# Mutating an antibody Fv against Cohnella RPN8/RPN11

The target was the JAMM-motif proteasome lid subunit RPN8/RPN11 from Cohnella, possibly a single domain of it.

Target sequence (residues written without a prefix): MRHSPEVQMTEQLLRALIEGCREAIPLEACGVLLGASDDAVLAVHDAVFIPNAAAAPEASFAFEPSAWIAAAFAAQKSRRLVVGFFHSHPASPPLPSDRDLRGWDGFGCHLIIGFRPSEAVRAYKANDDGTWEGLRLSLL

Starting Fv (heavy chain H: and light chain L:, each numbered sequentially): VH: EVKLLESGGGLVQPGGSLKLSCAASGFYFGNSFMNWVRQAPGKGLEWIGEIYHDNAVINYTPSLKDKFIISRDNAKNTLYLQMIKVRSEDTALYYCVRFRLIGTLSFSWGQGTLVTVSA VL: QAVVTQESALTTSPGETVTLTCRSSTGAITDDHIVNWVQEKPDHLFTGLIGGNDNRLPGVPARFSGSLIGDKAALTITGAQTEDEAIYFCALLTIHYRVFGGGTKLTVL

The two are predicted to dock like this:
């Protein structure tokens, strides 16, 4: 009855996402989430990595514009919807920073993959006041 | 709600320069794909160029590349258009336009600011 | 560079269905493109209607719909109203370029 959706994805996709982010260490990985959503459920079906073009990629992320544009066109062509974003914290837990919020469009959900003290994934949405709200993440 | 407000238009002599501003609100400006578009009197719309998240990635309509400089100040939520050595054909309404690569994949338009190039 | 062509003018009546089209000189408009439809009203007021080929923007009446028909993009107004009298532009976007059509003046009599 709340309008904050539950985020759902397969365990196989989550493992692939974590491994892709691990391969970028010590850099932050980032990209977009494809799937479907309604008022109750945001289903993540795929993740597309986009090169991190931030000036300090160990501690921040920004999408490389040509790759972002190409990913958006590819999603439209395959009739898949962007439902959110993700990025990683190579050396910290999956807790958002003020810098993370400034990098996010505010659309859909945002997954943060953290690797310290151990690997963990958290889902969030942006609130209008510049804070993050945690979302329930369920594995299928 | 997205709001875009252009300013800085006015009368300028041929060969002069002018800098237009666009104040933005209602969205996360710093990662938005921003554009300038113009409409000359009695003419259609002409895309001038685009700028992504900072001043490092900017694309122009090729024939306009040396006439305009697009920039942005993310701390002020402001987009700029510097016009260089203007000519009479640069007389137009100049629009600040946001294009969003997600959601509705759509443009949001400002109200325009008029530049008149006249001797 | 692509040239995007629209009907220069169309006339319809209140309650009728009218379809405006958008064609590219480089070939068929497909899902390799992002198509937008924009309404211009006096004095030079631009309002987005359709994004991403068929996504109606918030606040846009349900009588407006976007689609791809054959080799063209189309804006359909089902049950036109007198306030729909305006100029309608399509915008064609690819990875490589952004181009506007010349605009269609719609008269509702």
């Amino acid at each position: 009855m709340r309008h904050s959706p539950e985020v759902q994805m397969t365990e196989q996709l989550l493992r692939a996402l974590i491994e892709g982010c691990r391969e970028a260490i010590p850099l932050e990985a980032c990209g977009v989430l494809l799937g479907a959503s309604d008022d109750a459920v945001l289903a993540v079906h795929d993740a597309v990595f986009i090169p991190n073009a931030a000036a300090a990629p160990e501690a921040s992320f920004a999408f490389e514009p040509s790759a972002w544009i190409a990913a958006a066109f590819a999603a439209q062509k395959s009739r898949r919807l962007v439902v959110g974003f993700f990025h990683s914290h190579p050396a910290s837990p999956p807790l958002p920073s003020d810098r993370d919020l400034r990098g996010w469009d505010g659309f859909g959900c945002h997954l943060i993959i953290g690797f310290r003290p151990s690997e963990a994934v958290r889902a969030y949405k942006a609130n209008d006041d510049g804070t993050w709200e945690g979302l329930r993440l369920s594995l299928l | 709600e997205v709001k875009l407000l252009e300013s800085g238009g006015g009368l300028v002599q041929p060969g002069g320069s002018l800098k237009l501003s666009c104040a933005a609100s209602g969205f996360y400006f710093g990662n938005s794909f921003m554009n300038w578009v113009r409409q000359a009197p009695g003419k259609g719309l002409e895309w001038i160029g685009e700028i992504y998240h900072d001043n490092a990635v900017i694309n122009y309509t090729p024939s306009l590349k040396d006439k305009f400089i697009i920039s942005r100040d993310n701390a002020k939520n402001t987009l700029y258009l510097q016009m260089i050595k203007v000519r009479s054909e640069d007389t137009a309404l100049y629009y600040c336009v946001r294009f969003r690569l997600i959601g509705t994949l759509s443009f949001s338009w400002g109200q325009g600011t008029l530049v008149t190039v006249s001797a | 560079q692509a040239v995007v062509t629209q009907e220069s003018a169309l006339t319809t009546s209140p309650g009728e269905t009218v379809t405006l089209t958008c064609r590219s000189s480089t070939g068929a408009i497909t899902d390799d493109h992002i198509v937008n439809w924009v309404q211009e009203k006096p004095d030079h007021l631009f309002t987005g209607l359709i994004g991403g080929n068929d996504n109606r923007l918030p606040g846009v009446p349900a009588r407006f719909s976007g689609s791809l028909i054959g080799d063209k993009a189309a804006l359909t107004i089902t049950g036109a109203q007198t306030e729909d009298e305006a100029i309608y532009f399509c915008a064609l976007l690819t990875i490589h370029y952004r181009v506007f059509g010349g605009g269609t003046k719609l008269t509702v009599l």

Every structure and every verdict on binding here came from a prediction, not a measurement.

1. Our first candidate was H:L105I, and its predicted classification was affinity-neutral. The leucine in CDR-H3 had only grazed target Q76, whereas isoleucine settled against A72 and F73 on the same helix. Elsewhere, H:F33 reached P65 and H:R98 formed a salt bridge with D105, while L:D32 lost its packing against K77. The new contacts brought no net benefit, so the starting design remained the parent, the best design so far.

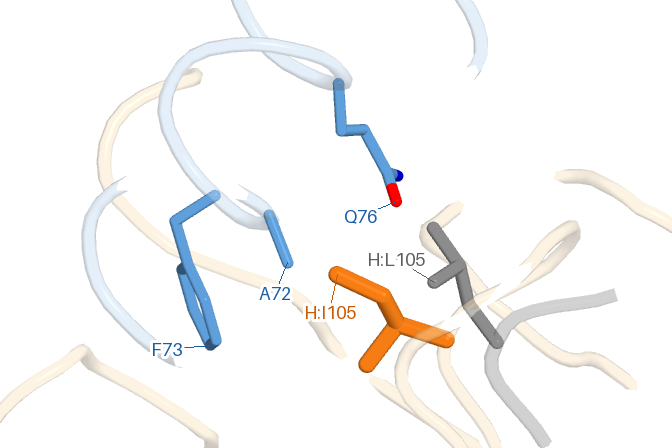
H:L105I with target A72, F73 and Q76, showing the old side chain in gray, the new one in orange and the target residues in blue. Here and below, any dashes link polar atoms that lie close in one sampled model; the discussion ignores those that don't recur across predictions.

2. L:L93Y left the binder's predicted hold on the target far looser than the parent's. This CDR-L3 leucine had just brushed F73, and tyrosine made fuller contact. The heavy chain gained contacts with P65 and I69, but H:Y52 and H:I102 lost their packing against W68, and H:L101 lost I69. The larger ring may have unsettled the neighboring heavy-chain loops. Leucine stayed.

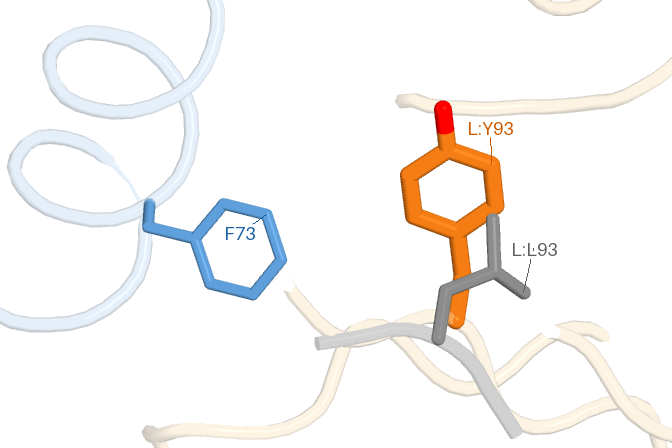
L:L93Y beside target F73.

3. Computationally, the binder carrying L:D32I bound less favorably than the parent. The CDR-L1 aspartate had lain against K77 and formed a salt bridge with it. Isoleucine, with no charge to offer the lysine, only skimmed F73. New packing by H:F33 and H:L105 apparently could not replace the charge pair, and the mutation was dropped.

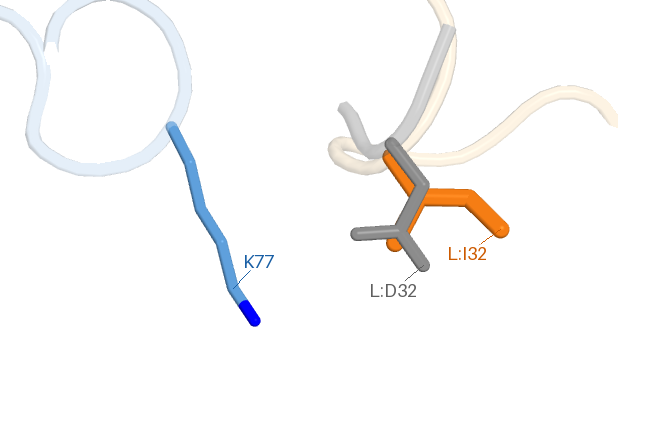
L:D32I beside target K77.

4. The next mutation, L:L93E, was predicted to be strongly affinity-reducing. This candidate could not be placed reliably on the target, so we have no new contacts to interpret. Leucine had sat at the edge of F73, and putting a charge in such nonpolar surroundings may have been costly. The parent was kept.

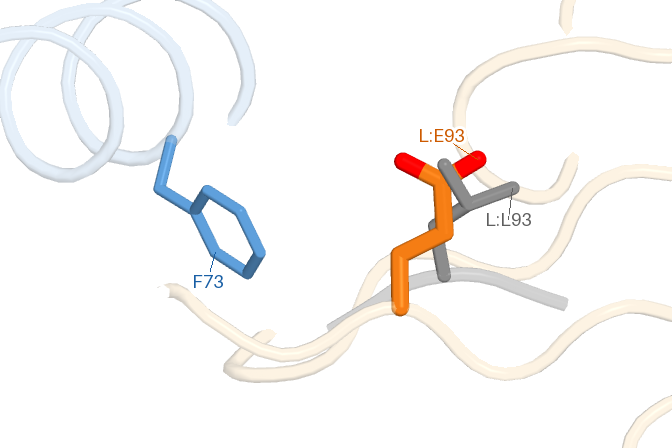
L:L93E with target F73.

5. L:G52T left the modelled hold about as it was in the parent. Glycine in CDR-L2 had scarcely reached Q76, while threonine rested against it and made a hydrogen bond. The salt bridge from H:R98 to D105 also appeared, but H:I102 lost W68, and L:D31 and L:D32 lost their packing against K77. Gains and losses plausibly cancelled, and glycine stayed.

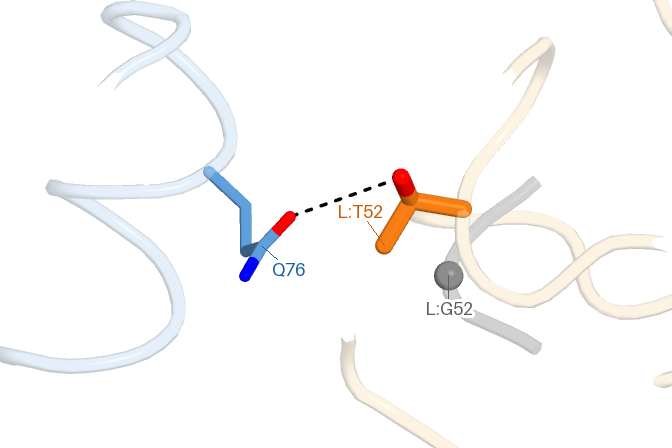
L:G52T beside target Q76.

6. In the calculation, the binder carrying H:L101V compared unfavorably with the parent. This CDR-H3 leucine had spanned W68, I69 and A72 along one face of the target helix. The shorter valine reached only W68, which suggests that the position needed length as well as hydrophobicity. H:R98 gained its salt bridge to D105 without rescuing the candidate, so leucine was retained.

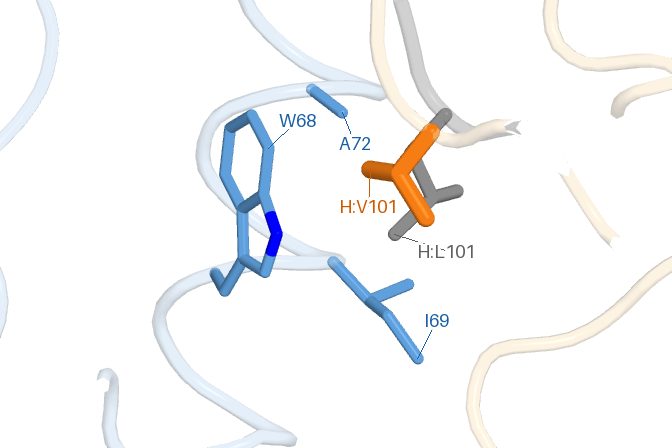
H:L101V with target W68, I69 and A72.

7. For H:F33M, the predicted classification was affinity-reducing. The CDR-H1 phenylalanine had rested on I69, but methionine made no lasting contact with the target. Both are nonpolar, so the flexible chain probably lacked the shape that the flat, rigid ring supplied. The parent stood.

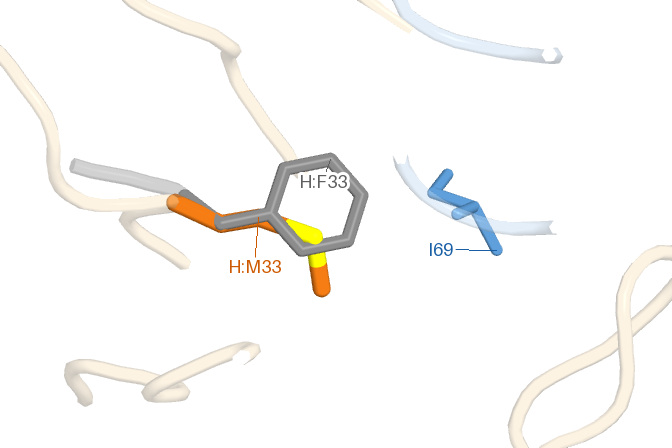
H:F33M with target I69.

8. L:L93M left the computed hold looser than the parent's and was discarded. Methionine, like leucine, made only glancing contact with F73, so the contacts did not explain the loss. Taken with tyrosine and glutamate, it suggested that this position favored leucine's particular branched, nonpolar shape.

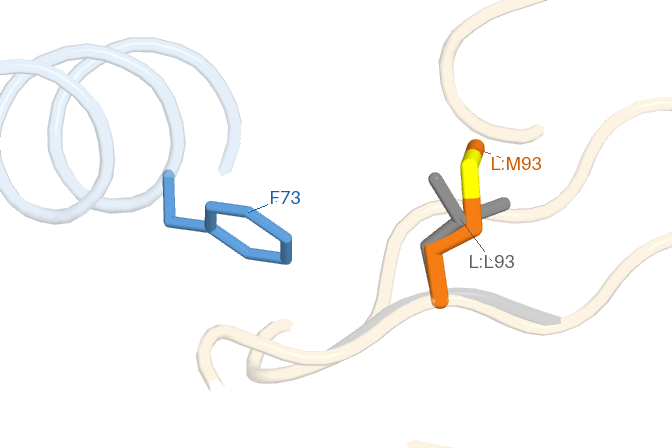
L:L93M beside target F73.

9. The binder carrying H:I102N was predicted to bind less favorably than the parent. This CDR-H3 isoleucine had nestled among W68, V82, F85 and F107. Asparagine kept V82 and F107 and hydrogen-bonded to D105, but gave up W68 and F85. Elsewhere, H:R98 paired with D105 and L:G52 made a backbone hydrogen bond to Q76. These polar gains seemingly did not repay the cost of an amide in a hydrophobic pocket, and the parent was unchanged.

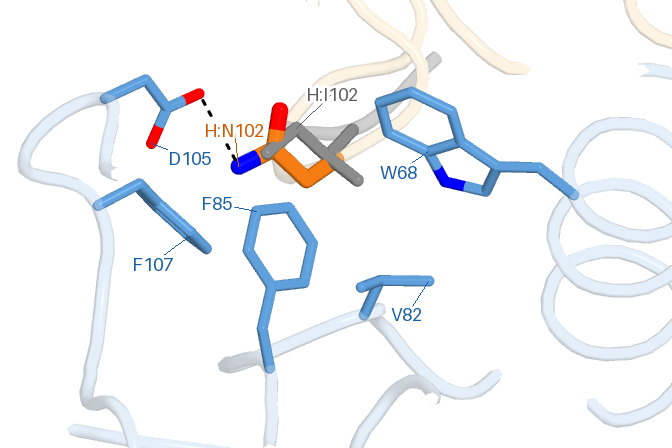
H:I102N with target W68, V82, F85, D105 and F107.

10. H:R100S was classed as affinity-neutral in the prediction. The CDR-H3 arginine had formed a salt bridge with D105 and leaned on F107, whereas serine held no steady contact. Perhaps the bridge was worth little, since pairing charges means stripping water from both. With no improvement, arginine stayed.

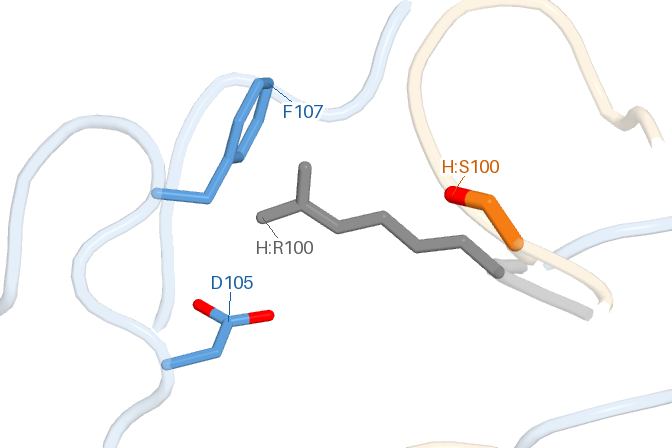
H:R100S with target D105 and F107.

11. H:F33Y left the predicted hold much looser than the parent's. Tyrosine added only a hydroxyl, yet the ring lost I69 and found no stable partner, although H:R98 again reached D105. The site may have had neither room nor a hydrogen-bond partner for that hydroxyl. Along with the methionine result, this pointed to a preference for a plain aromatic ring, and phenylalanine remained.

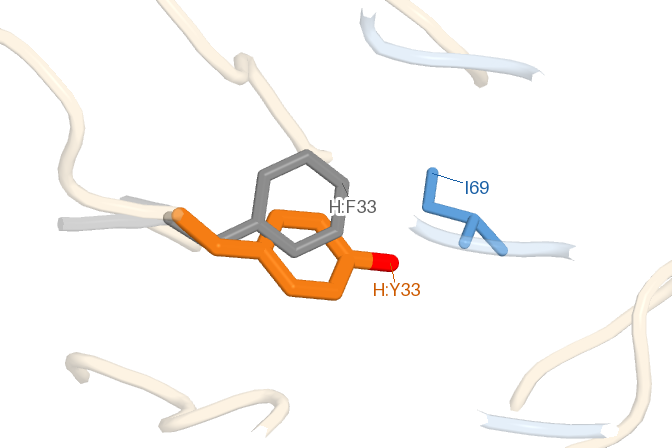
H:F33Y with target I69.

12. Computationally, the binder carrying H:I102V bound more favorably than the parent. Valine kept W68, V82 and F107 and let go of F85, so added contact was not the explanation. Unlike asparagine, it preserved the nonpolar, branched character of the position, and its smaller size may have fitted the pocket more comfortably. This candidate became the parent.

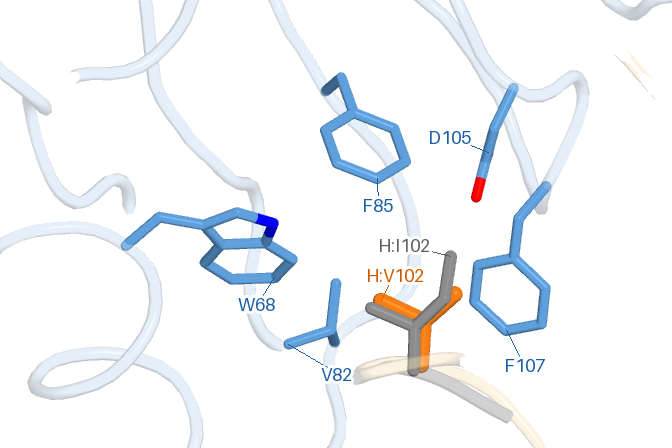
H:I102V with target W68, V82, F85, D105 and F107.

13. On that new parent, L:N53T was predicted to be affinity-enhancing. Both asparagine and threonine at this CDR-L2 position merely brushed Q76. The new contact appeared in the other chain, where H:I58 of CDR-H2 met I69. The local contacts did not account for the gain, which may have come from a shift in how the Fv sat. The mutation was carried forward alongside H:I102V.

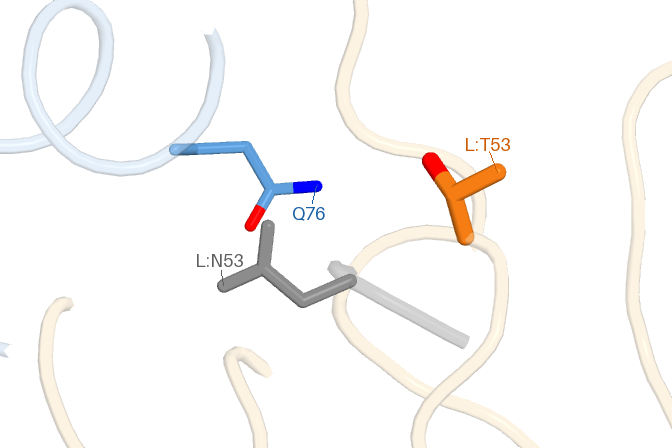
L:N53T near target Q76, with the old binder superimposed on the new pose.

14. H:T104P left the modelled hold looser than that of the doubly mutated parent. The CDR-H3 threonine had made no consistent contact, and proline only grazed target L81. H:F99 gained F73 and H:L105 gained A72 and F73, but H:H53 lost A62, H:I58 lost I69 and L:D31 lost K77. Proline restricts the backbone and may have reshaped the loop at the expense of those outlying contacts. Threonine was kept.

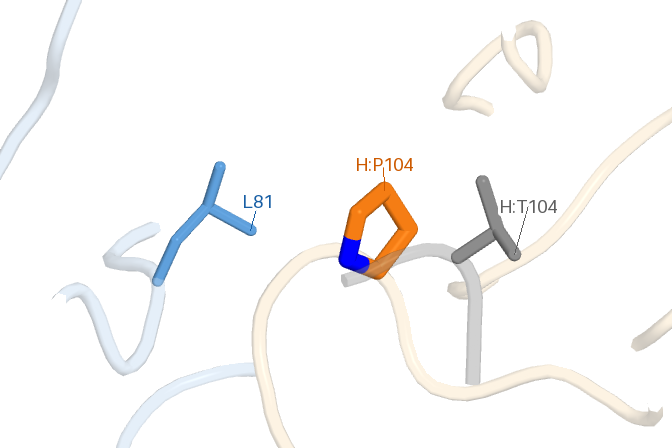
H:T104P beside target L81.

15. The binder carrying L:D54P was computed to bind less favorably than the parent. The CDR-L2 aspartate had no stable target partner, while proline lay against R79. H:F99 and L:L93 gained packing against F73, and H:V102 reached F85. However, the same contacts with A62, I69 and K77 disappeared as with the previous proline, suggesting a similarly poor trade. The mutation was not adopted.

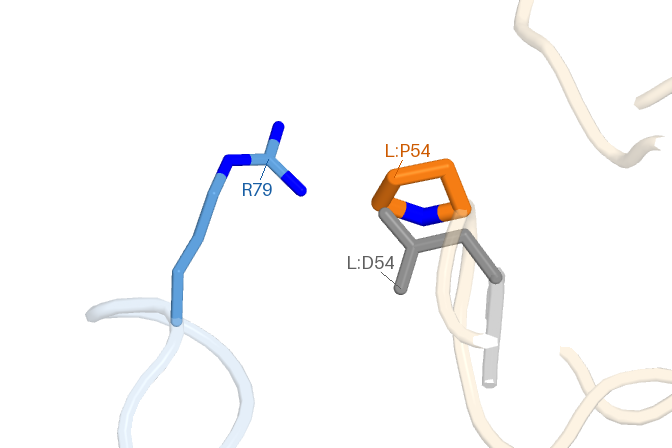
L:D54P near target R79, with the old binder superimposed on the new pose.

The best design overall was candidate 13, carrying H:I102V and L:N53T. It was predicted to bind better than the starting design, with moderate confidence in its modelled interface.

Final sequence: VH: EVKLLESGGGLVQPGGSLKLSCAASGFYFGNSFMNWVRQAPGKGLEWIGEIYHDNAVINYTPSLKDKFIISRDNAKNTLYLQMIKVRSEDTALYYCVRFRLVGTLSFSWGQGTLVTVSA VL: QAVVTQESALTTSPGETVTLTCRSSTGAITDDHIVNWVQEKPDHLFTGLIGGTDNRLPGVPARFSGSLIGDKAALTITGAQTEDEAIYFCALLTIHYRVFGGGTKLTVL

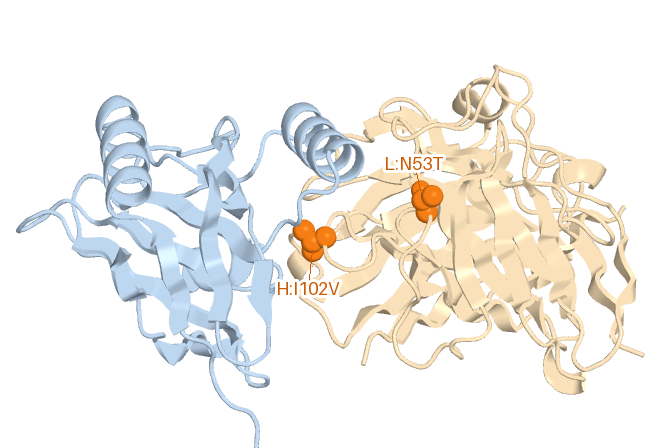
The final complex, with the target in pale blue, the binder in pale orange and the side chains changed by H:I102V and L:N53T as orange spheres.

So what does this target want from a binder? The predictions favored well-fitted nonpolar side chains along the helix from P65 to F73. That meant phenylalanine at H:33 against W68 and I69, leucine at H:101 spanning W68, I69 and A72, and a small hydrophobic valine at H:102 among W68, V82 and F107. H:Y52, H:I58, L:I34 and L:I95 also covered this helix, though they were never varied. At the margins, the predictions favored aspartate at L:32 to pair with K77, leucine at L:93 and threonine at L:53. The salt bridge from H:R100 to D105 appeared dispensable.

They argued against adding polarity at H:33, H:102 or L:93, substituting methionine at H:33 or L:93, shortening H:L101, and placing proline at H:104 or L:54. Extra contacts around F73, Q76 or D105 were not enough by themselves to improve predicted binding.